Engineer: The target is a sulfurtransferase from Pseudomonadota: MALEVNGKIIETDEEGFLVNLDDWNEDVPAAMAALDGFELKDDHEGLIDFFREYFEEHQTHPTMHQLCKEIGGCIGETHQNHKALGKHLYKIFNCAQCDPVAELCKLSGLPKPLPDGQ

The starting nanobody, numbered sequentially like the target, is: EVQLVESGGGLVKPGGSLRLSCAASGFTDLPFIMAWFRQAPGKEREFVSAIIGRRRTSYADSVKGRFTISRDNAKNSLYLQMNSLRAEDTAVYYCAAIFGIGDYSEPGSYDVWGQGTLVTVSS

Modelled complex:
Amino acid sequence: MALEVNGKIIETDEEGFLVNLDDWNEDVPAAMAALDGFELKDDHEGLIDFFREYFEEHQTHPTMHQLCKEIGGCIGETHQNHKALGKHLYKIFNCAQCDPVAELCKLSGLPKPLPDGQ
Amino acid sequence: EVQLVESGGGLVKPGGSLRLSCAASGFTDLPFIMAWFRQAPGKEREFVSAIIGRRRTSYADSVKGRFTISRDNAKNSLYLQMNSLRAEDTAVYYCAAIFGIGDYSEPGSYDVWGQGTLVTVSS
Repeated sequence: MALEVNGKIIETDEEGFLVNLDDWNEDVPAAMAALDGFELKDDHEGLIDFFREYFEEHQTHPTMHQLCKEIGGCIGETHQNHKALGKHLYKIFNCAQCDPVAELCKLSGLPKPLPDGQ
Repeated sequence: EVQLVESGGGLVKPGGSLRLSCAASGFTDLPFIMAWFRQAPGKEREFVSAIIGRRRTSYADSVKGRFTISRDNAKNSLYLQMNSLRAEDTAVYYCAAIFGIGDYSEPGSYDVWGQGTLVTVSS
């Protein structure tokens, strides 16, 4: 598969993950969003920053729990873990059955995550 | 139980500077989206600046280049450095936070608001 970024062709797999992770640059997420039919916004970019920084430090992607904490799942005792997080992420990805961790790994130029045990 | 408390407002001459602080309490970690809004007498509350995540920032055109938003997670605090102040910057400044994600430029997106701190820019 192919992704065009600033006149360059970048190779992706059939799910849209980069084949060569070194091809990622700051314009790649916007191109991916355009193919998926949504506009990349500051919310997405803030989460991409988190995923890329986390990967640099830990050599793995954040878990769903860690994503929940980053977004605000630690604000008081009134927030539900994954239900509240799913509701917010559904809005920004406009997708009822997204795997938010997989979507953010793709946008962040990280390896495709293994499915969790659910 | 969560609270935002602004401080650092005051009277300053045009061209001067002020640094506003927003102390957050009741939070384990600062919210992902925090912002400053302002409201001049007789006007609607307007967006000033937001910080998204740890370092992504956005500014209203009227303040871009003069104001700098920042956060200190260790102190659970949000800041607004205001330089080159003008008379039209006179307003009550509010700190605000979104639980989760939302449109950071819209006041209706915000779940928690501070009480505000007055900034007066006058000769």

Analyst: All structures and binding changes here are computer predictions, not laboratory measurements.

Engineer: The first mutant combines F32->H, R55->L, R56->H and G102->E. Binder F32 rests against target G46, L47, E70 and I71, the arginines form salt bridges among target E45, D49 and E53, and G102 grazes target D43. What happens?

Analyst: Predicted binding is greatly reduced, and no reliable pose emerges. Removing two positive charges and adding a negative one probably suits this acidic surface poorly, though no substitution can be singled out.

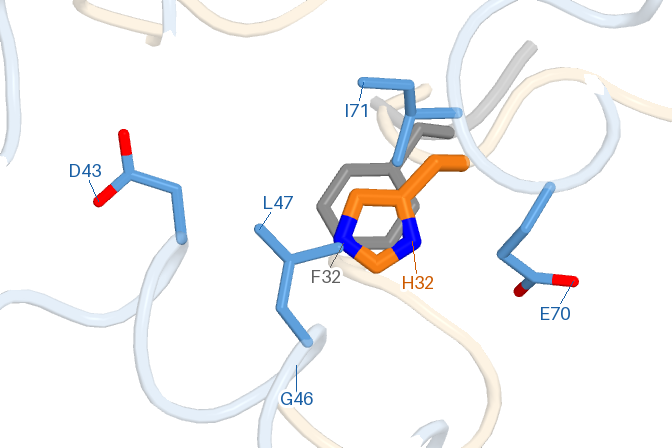
F32->H is shown near target D43, G46, L47, E70 and I71, with the old side chain gray, the new one orange and target residues blue. Only one of the repeated predictions is pictured each time, with dashes for its possible hydrogen bonds; some don't hold up in repeat predictions, and the text doesn't count them.

Engineer: What about R56->L alone? This CDR2 arginine lies against target E45 and pairs with both E45 and D49.

Analyst: Predicted affinity decreases sharply, leaving the binder's placement uncertain. Leucine cannot form salt bridges, which suggests these are an anchor. The starting design remains the running best.

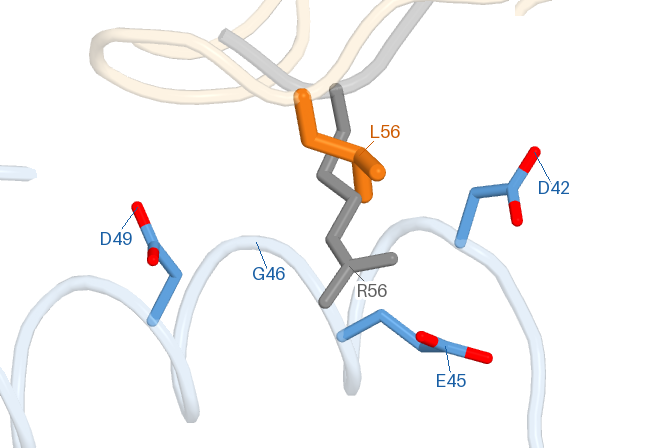
R56->L is shown with target D42, E45, G46 and D49.

Engineer: Next come D29->S, F32->W, S58->N and F99->Y. Besides F32's packing, the old contacts are light: D29 with target K69 and C74, S58 with target D42, and F99 with target I75 and H88.

Analyst: The modelled interface improves, and this becomes the running best. W32 keeps the packing and adds a hydrogen bond to target D43, something its ring NH allows. N58 hydrogen-bonds to target D42, and Y99 settles against target I75. Binder I52 and R54 also gain contacts with target D43 and E53, respectively. Offering hydrogen-bond donors to carboxylates plausibly helps, but the four substitutions share the credit.

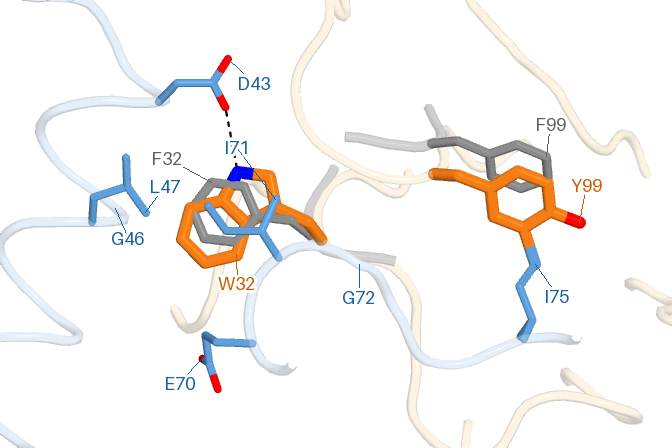
F32->W and F99->Y are shown with target D43, L47, E70, I71 and I75.

Engineer: On that background, how does I101->V fare? This CDR3 isoleucine packs against target D43, L89 and I92.

Analyst: It is predicted to be harmful. Valine retains only target D43, the pose shifts, and binder W32, I52 and Y99 lose contacts. The shorter side chain apparently cannot reach the hydrophobic patch.

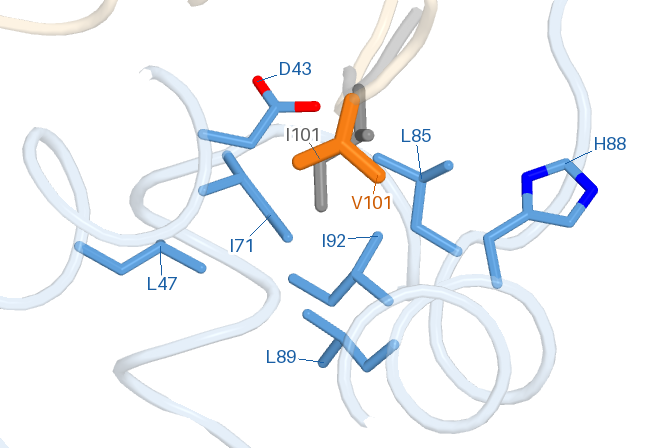
I101->V is shown among target D43, I71, H88, L89 and I92.

Engineer: And F27->M in CDR1, where the ring leans on target I75?

Analyst: Predicted binding is essentially unchanged. Methionine makes no lasting contact, so the ring's packing seems dispensable. The running best keeps F27.

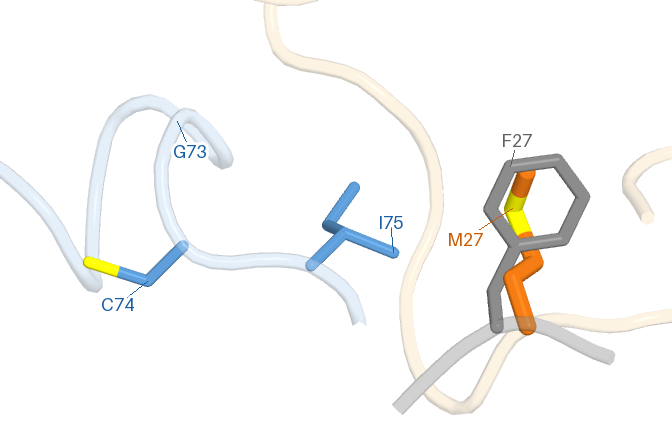
F27->M is shown beside target G73, C74 and I75.

Engineer: Consider S29->F, W32->F, Y99->L and E106->R. S29 skims target G73 and C74, W32 packs and bonds to target D43, Y99 meets target I75, and E106 has no steady partner.

Analyst: The predicted effect is negative. F29 gains packing on target K69 and E70, L99 still meets I75, and R106 stays unengaged. F32 packs without the hydrogen bond, while binder I52, R55 and I101 lose some packing. Weaker engagement of target D43 may contribute.

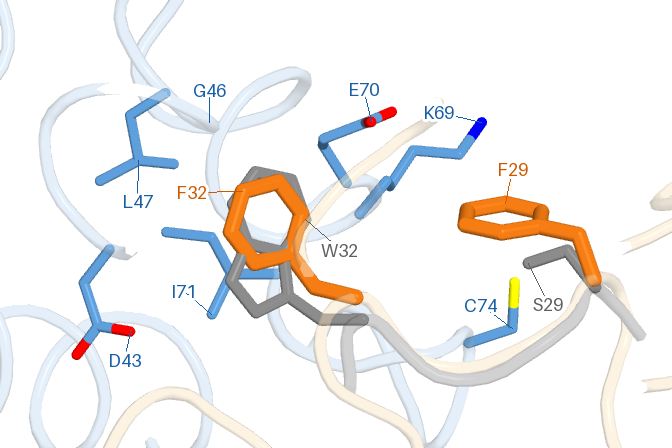
W32->F and S29->F are shown with target D43, K69, E70, I71 and C74.

Engineer: What of L30->D, N58->D, I101->L and G102->N? L30 brushes target G73, N58 bonds to target D42, I101 contacts target D43, L89 and I92, and G102 grazes D43.

Analyst: Predicted affinity decreases, with no dependable pose to inspect. The new aspartates may be repelled by the acidic target, particularly beside its D42, but the substitutions cannot be separated.

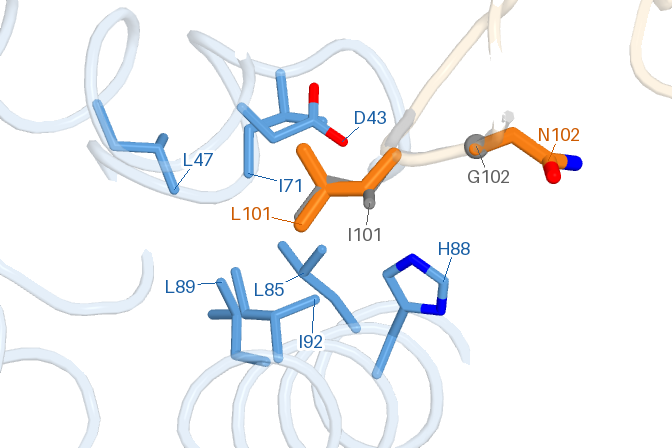
I101->L and G102->N are shown with target D43, H88, L89 and I92.

Engineer: How about R54->T? The arginine lies against target F50 and forms salt bridges with E53 and E70.

Analyst: The modelled interface deteriorates. Threonine only just reaches target E53, and binder W32, I52 and I101 lose contacts with target D43. Both length and charge probably matter here.

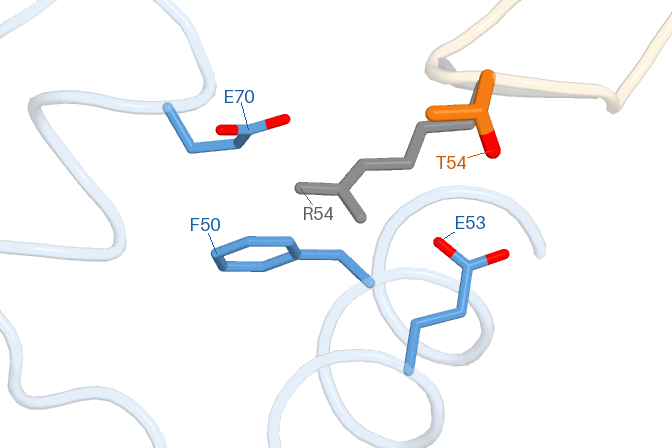
R54->T is shown with target F50, E53 and E70.

Engineer: And R54->F, replacing that same partner of target F50, E53 and E70 with a ring?

Analyst: That is predicted to be very harmful, and the binder has no trustworthy placement. Bulk apparently cannot replace the salt bridges, even with an aromatic neighbor available. R54 stays.

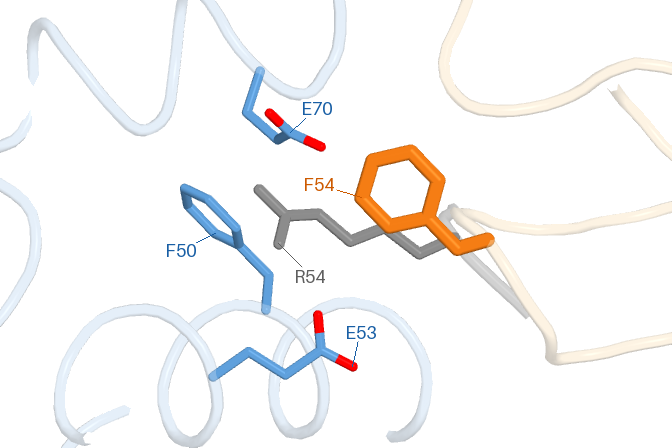
R54->F is shown with target F50, E53 and E70.

Engineer: Another mutant has S29->F, L30->N, W32->F and Y99->L. Beforehand, S29 and L30 lightly touch the target around G73, W32 bonds to target D43, and Y99 rests on target I75.

Analyst: Predicted binding is reduced. F29 packs against target K69 and C74, and N30 grazes target E70 and G72, but L99 disengages. Target D43 loses its hydrogen bond from position 32 and its packing with binder I52 and I101, again a possible cause.

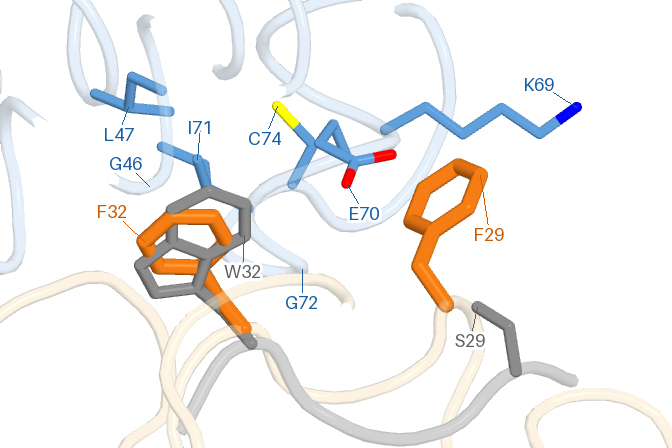
W32->F and S29->F are shown with target L47, K69, E70, I71 and C74.

Engineer: What does Y104->H do? The tyrosine both packs against and hydrogen-bonds to target D42.

Analyst: It is predicted to be harmless, without a gain. Histidine keeps the packing but not the bond, and binder W32 and I52 lose their contacts with target D43. Those losses evidently need not carry a penalty. Y104 is retained.

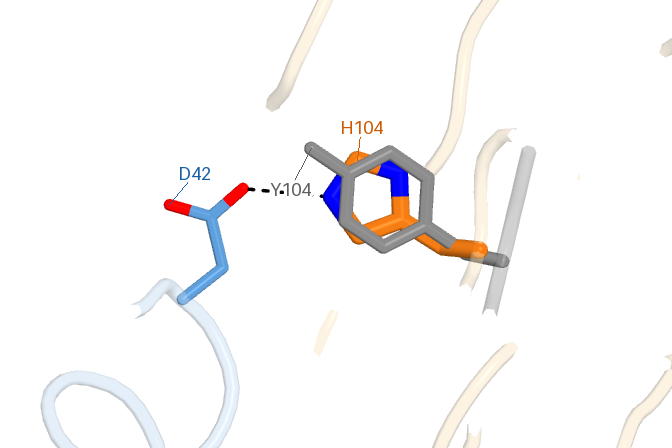
Y104->H is shown beside target D42.

Engineer: And G102->Q, where glycine makes glancing contact with target D43?

Analyst: Predicted affinity stays about level, so G102 remains. Glutamine brushes target D43 and H88. Binder I101 gains contacts with target L47 and H88, R55 trades target E53 for E26, and W32 and I52 let go of target D43. Gains and losses may cancel.

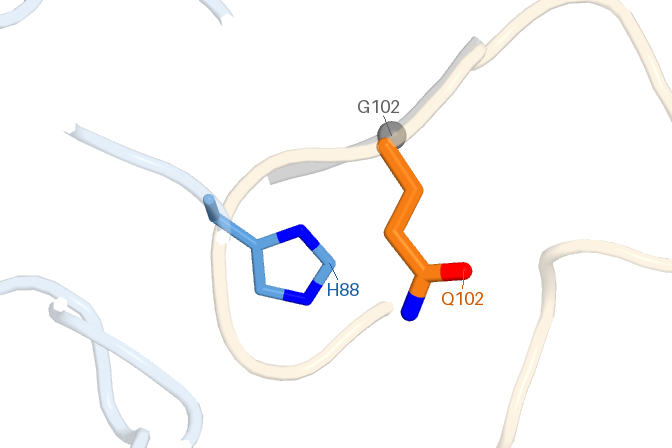
G102->Q is shown near target H88.

Engineer: What about L30->N by itself? The leucine only skims target G73.

Analyst: The predicted effect is positive, and N30 joins the running best. It lightly touches target E70, while binder Y99 loses its packing on target I75, so the contacts do not explain the gain. Its companions in the earlier mutant probably masked a benefit.

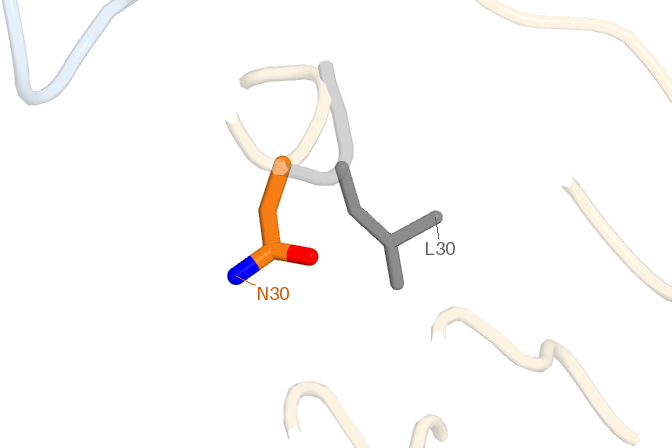
L30->N is shown with no target residue close enough to draw.

Engineer: With N30 in place, how does I98->F fare? This CDR3 isoleucine has no stable target contact.

Analyst: Predicted affinity increases, making this the running best. Phenylalanine has no stable contact either, but binder Y99 now packs against target G72, and I101 against target I71 and H88. The ring may act indirectly by shaping the loop.

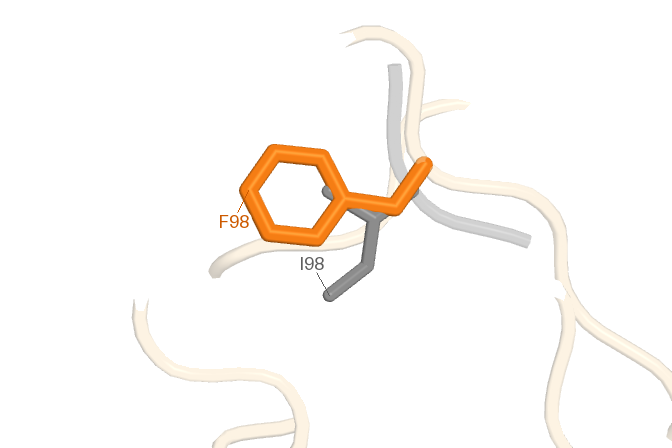
I98->F is shown with no target residue close enough to draw.

Engineer: And W32->F alone? Tryptophan bonds to target D43 and packs against G46, L47, E70 and I71.

Analyst: The modelled interface deteriorates, so W32 stays. Phenylalanine preserves the packing but lacks the hydrogen bond, while binder I52 loses target D43 and I101 loses target I71. This isolates a contribution from tryptophan, perhaps through its size as well as its NH, since other mutants lose that bond without penalty.

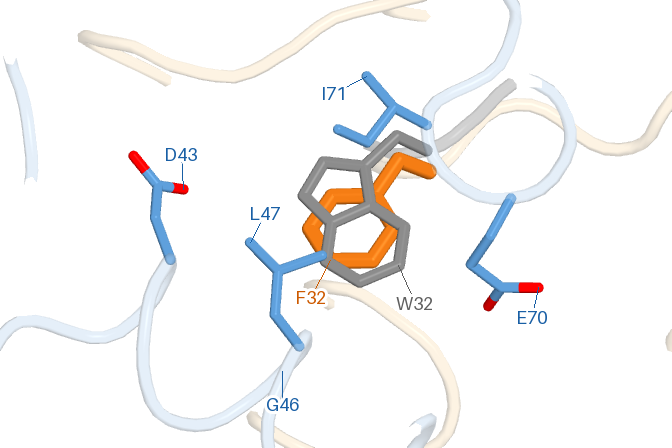
W32->F is shown with target D43, G46, L47, E70 and I71.

Engineer: Which design is best overall?

Analyst: The one carrying D29->S, L30->N, F32->W, S58->N, I98->F and F99->Y. Its predicted binding is greatly improved over the start, with moderate confidence in the interface.

Its sequence is: EVQLVESGGGLVKPGGSLRLSCAASGFTSNPWIMAWFRQAPGKEREFVSAIIGRRRTNYADSVKGRFTISRDNAKNSLYLQMNSLRAEDTAVYYCAAFYGIGDYSEPGSYDVWGQGTLVTVSS

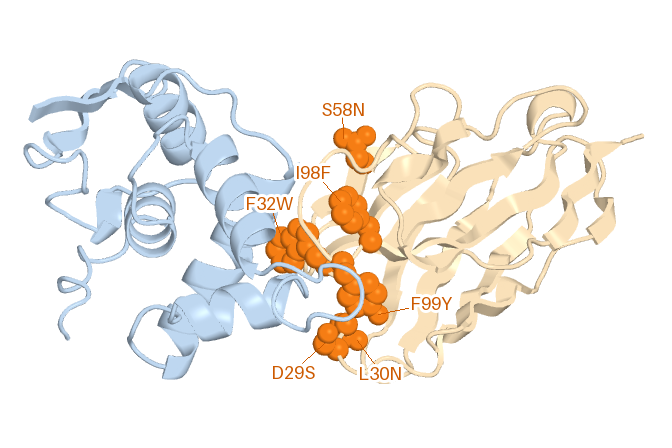
The final complex is shown with the target pale blue, the binder pale orange and the changed side chains as orange spheres.

Engineer: What does this target want from a binder?

Analyst: The predictions favor positive charge and hydrogen-bond donors facing its acidic surface. In CDR2, binder R54 pairs with target E53 and E70, while R55 and R56 together cover target E26, E45 and D49. Binder I52, N58 and Y104 gather around target D42, with histidine tolerated at 104.

They also favor tryptophan at binder position 32, combining broad packing with a bond to target D43, and isoleucine at 101, reaching target I71, L89 and I92. Binder N30 and F98 are predicted to help despite little direct contact, whereas positions 27 and 102 tolerate methionine and glutamine, respectively.

The predictions argue against uncharged replacements for binder R54 or R56 and against shrinking W32 or I101. Added acidic residues also look unfavorable, although that evidence comes only from combined substitutions.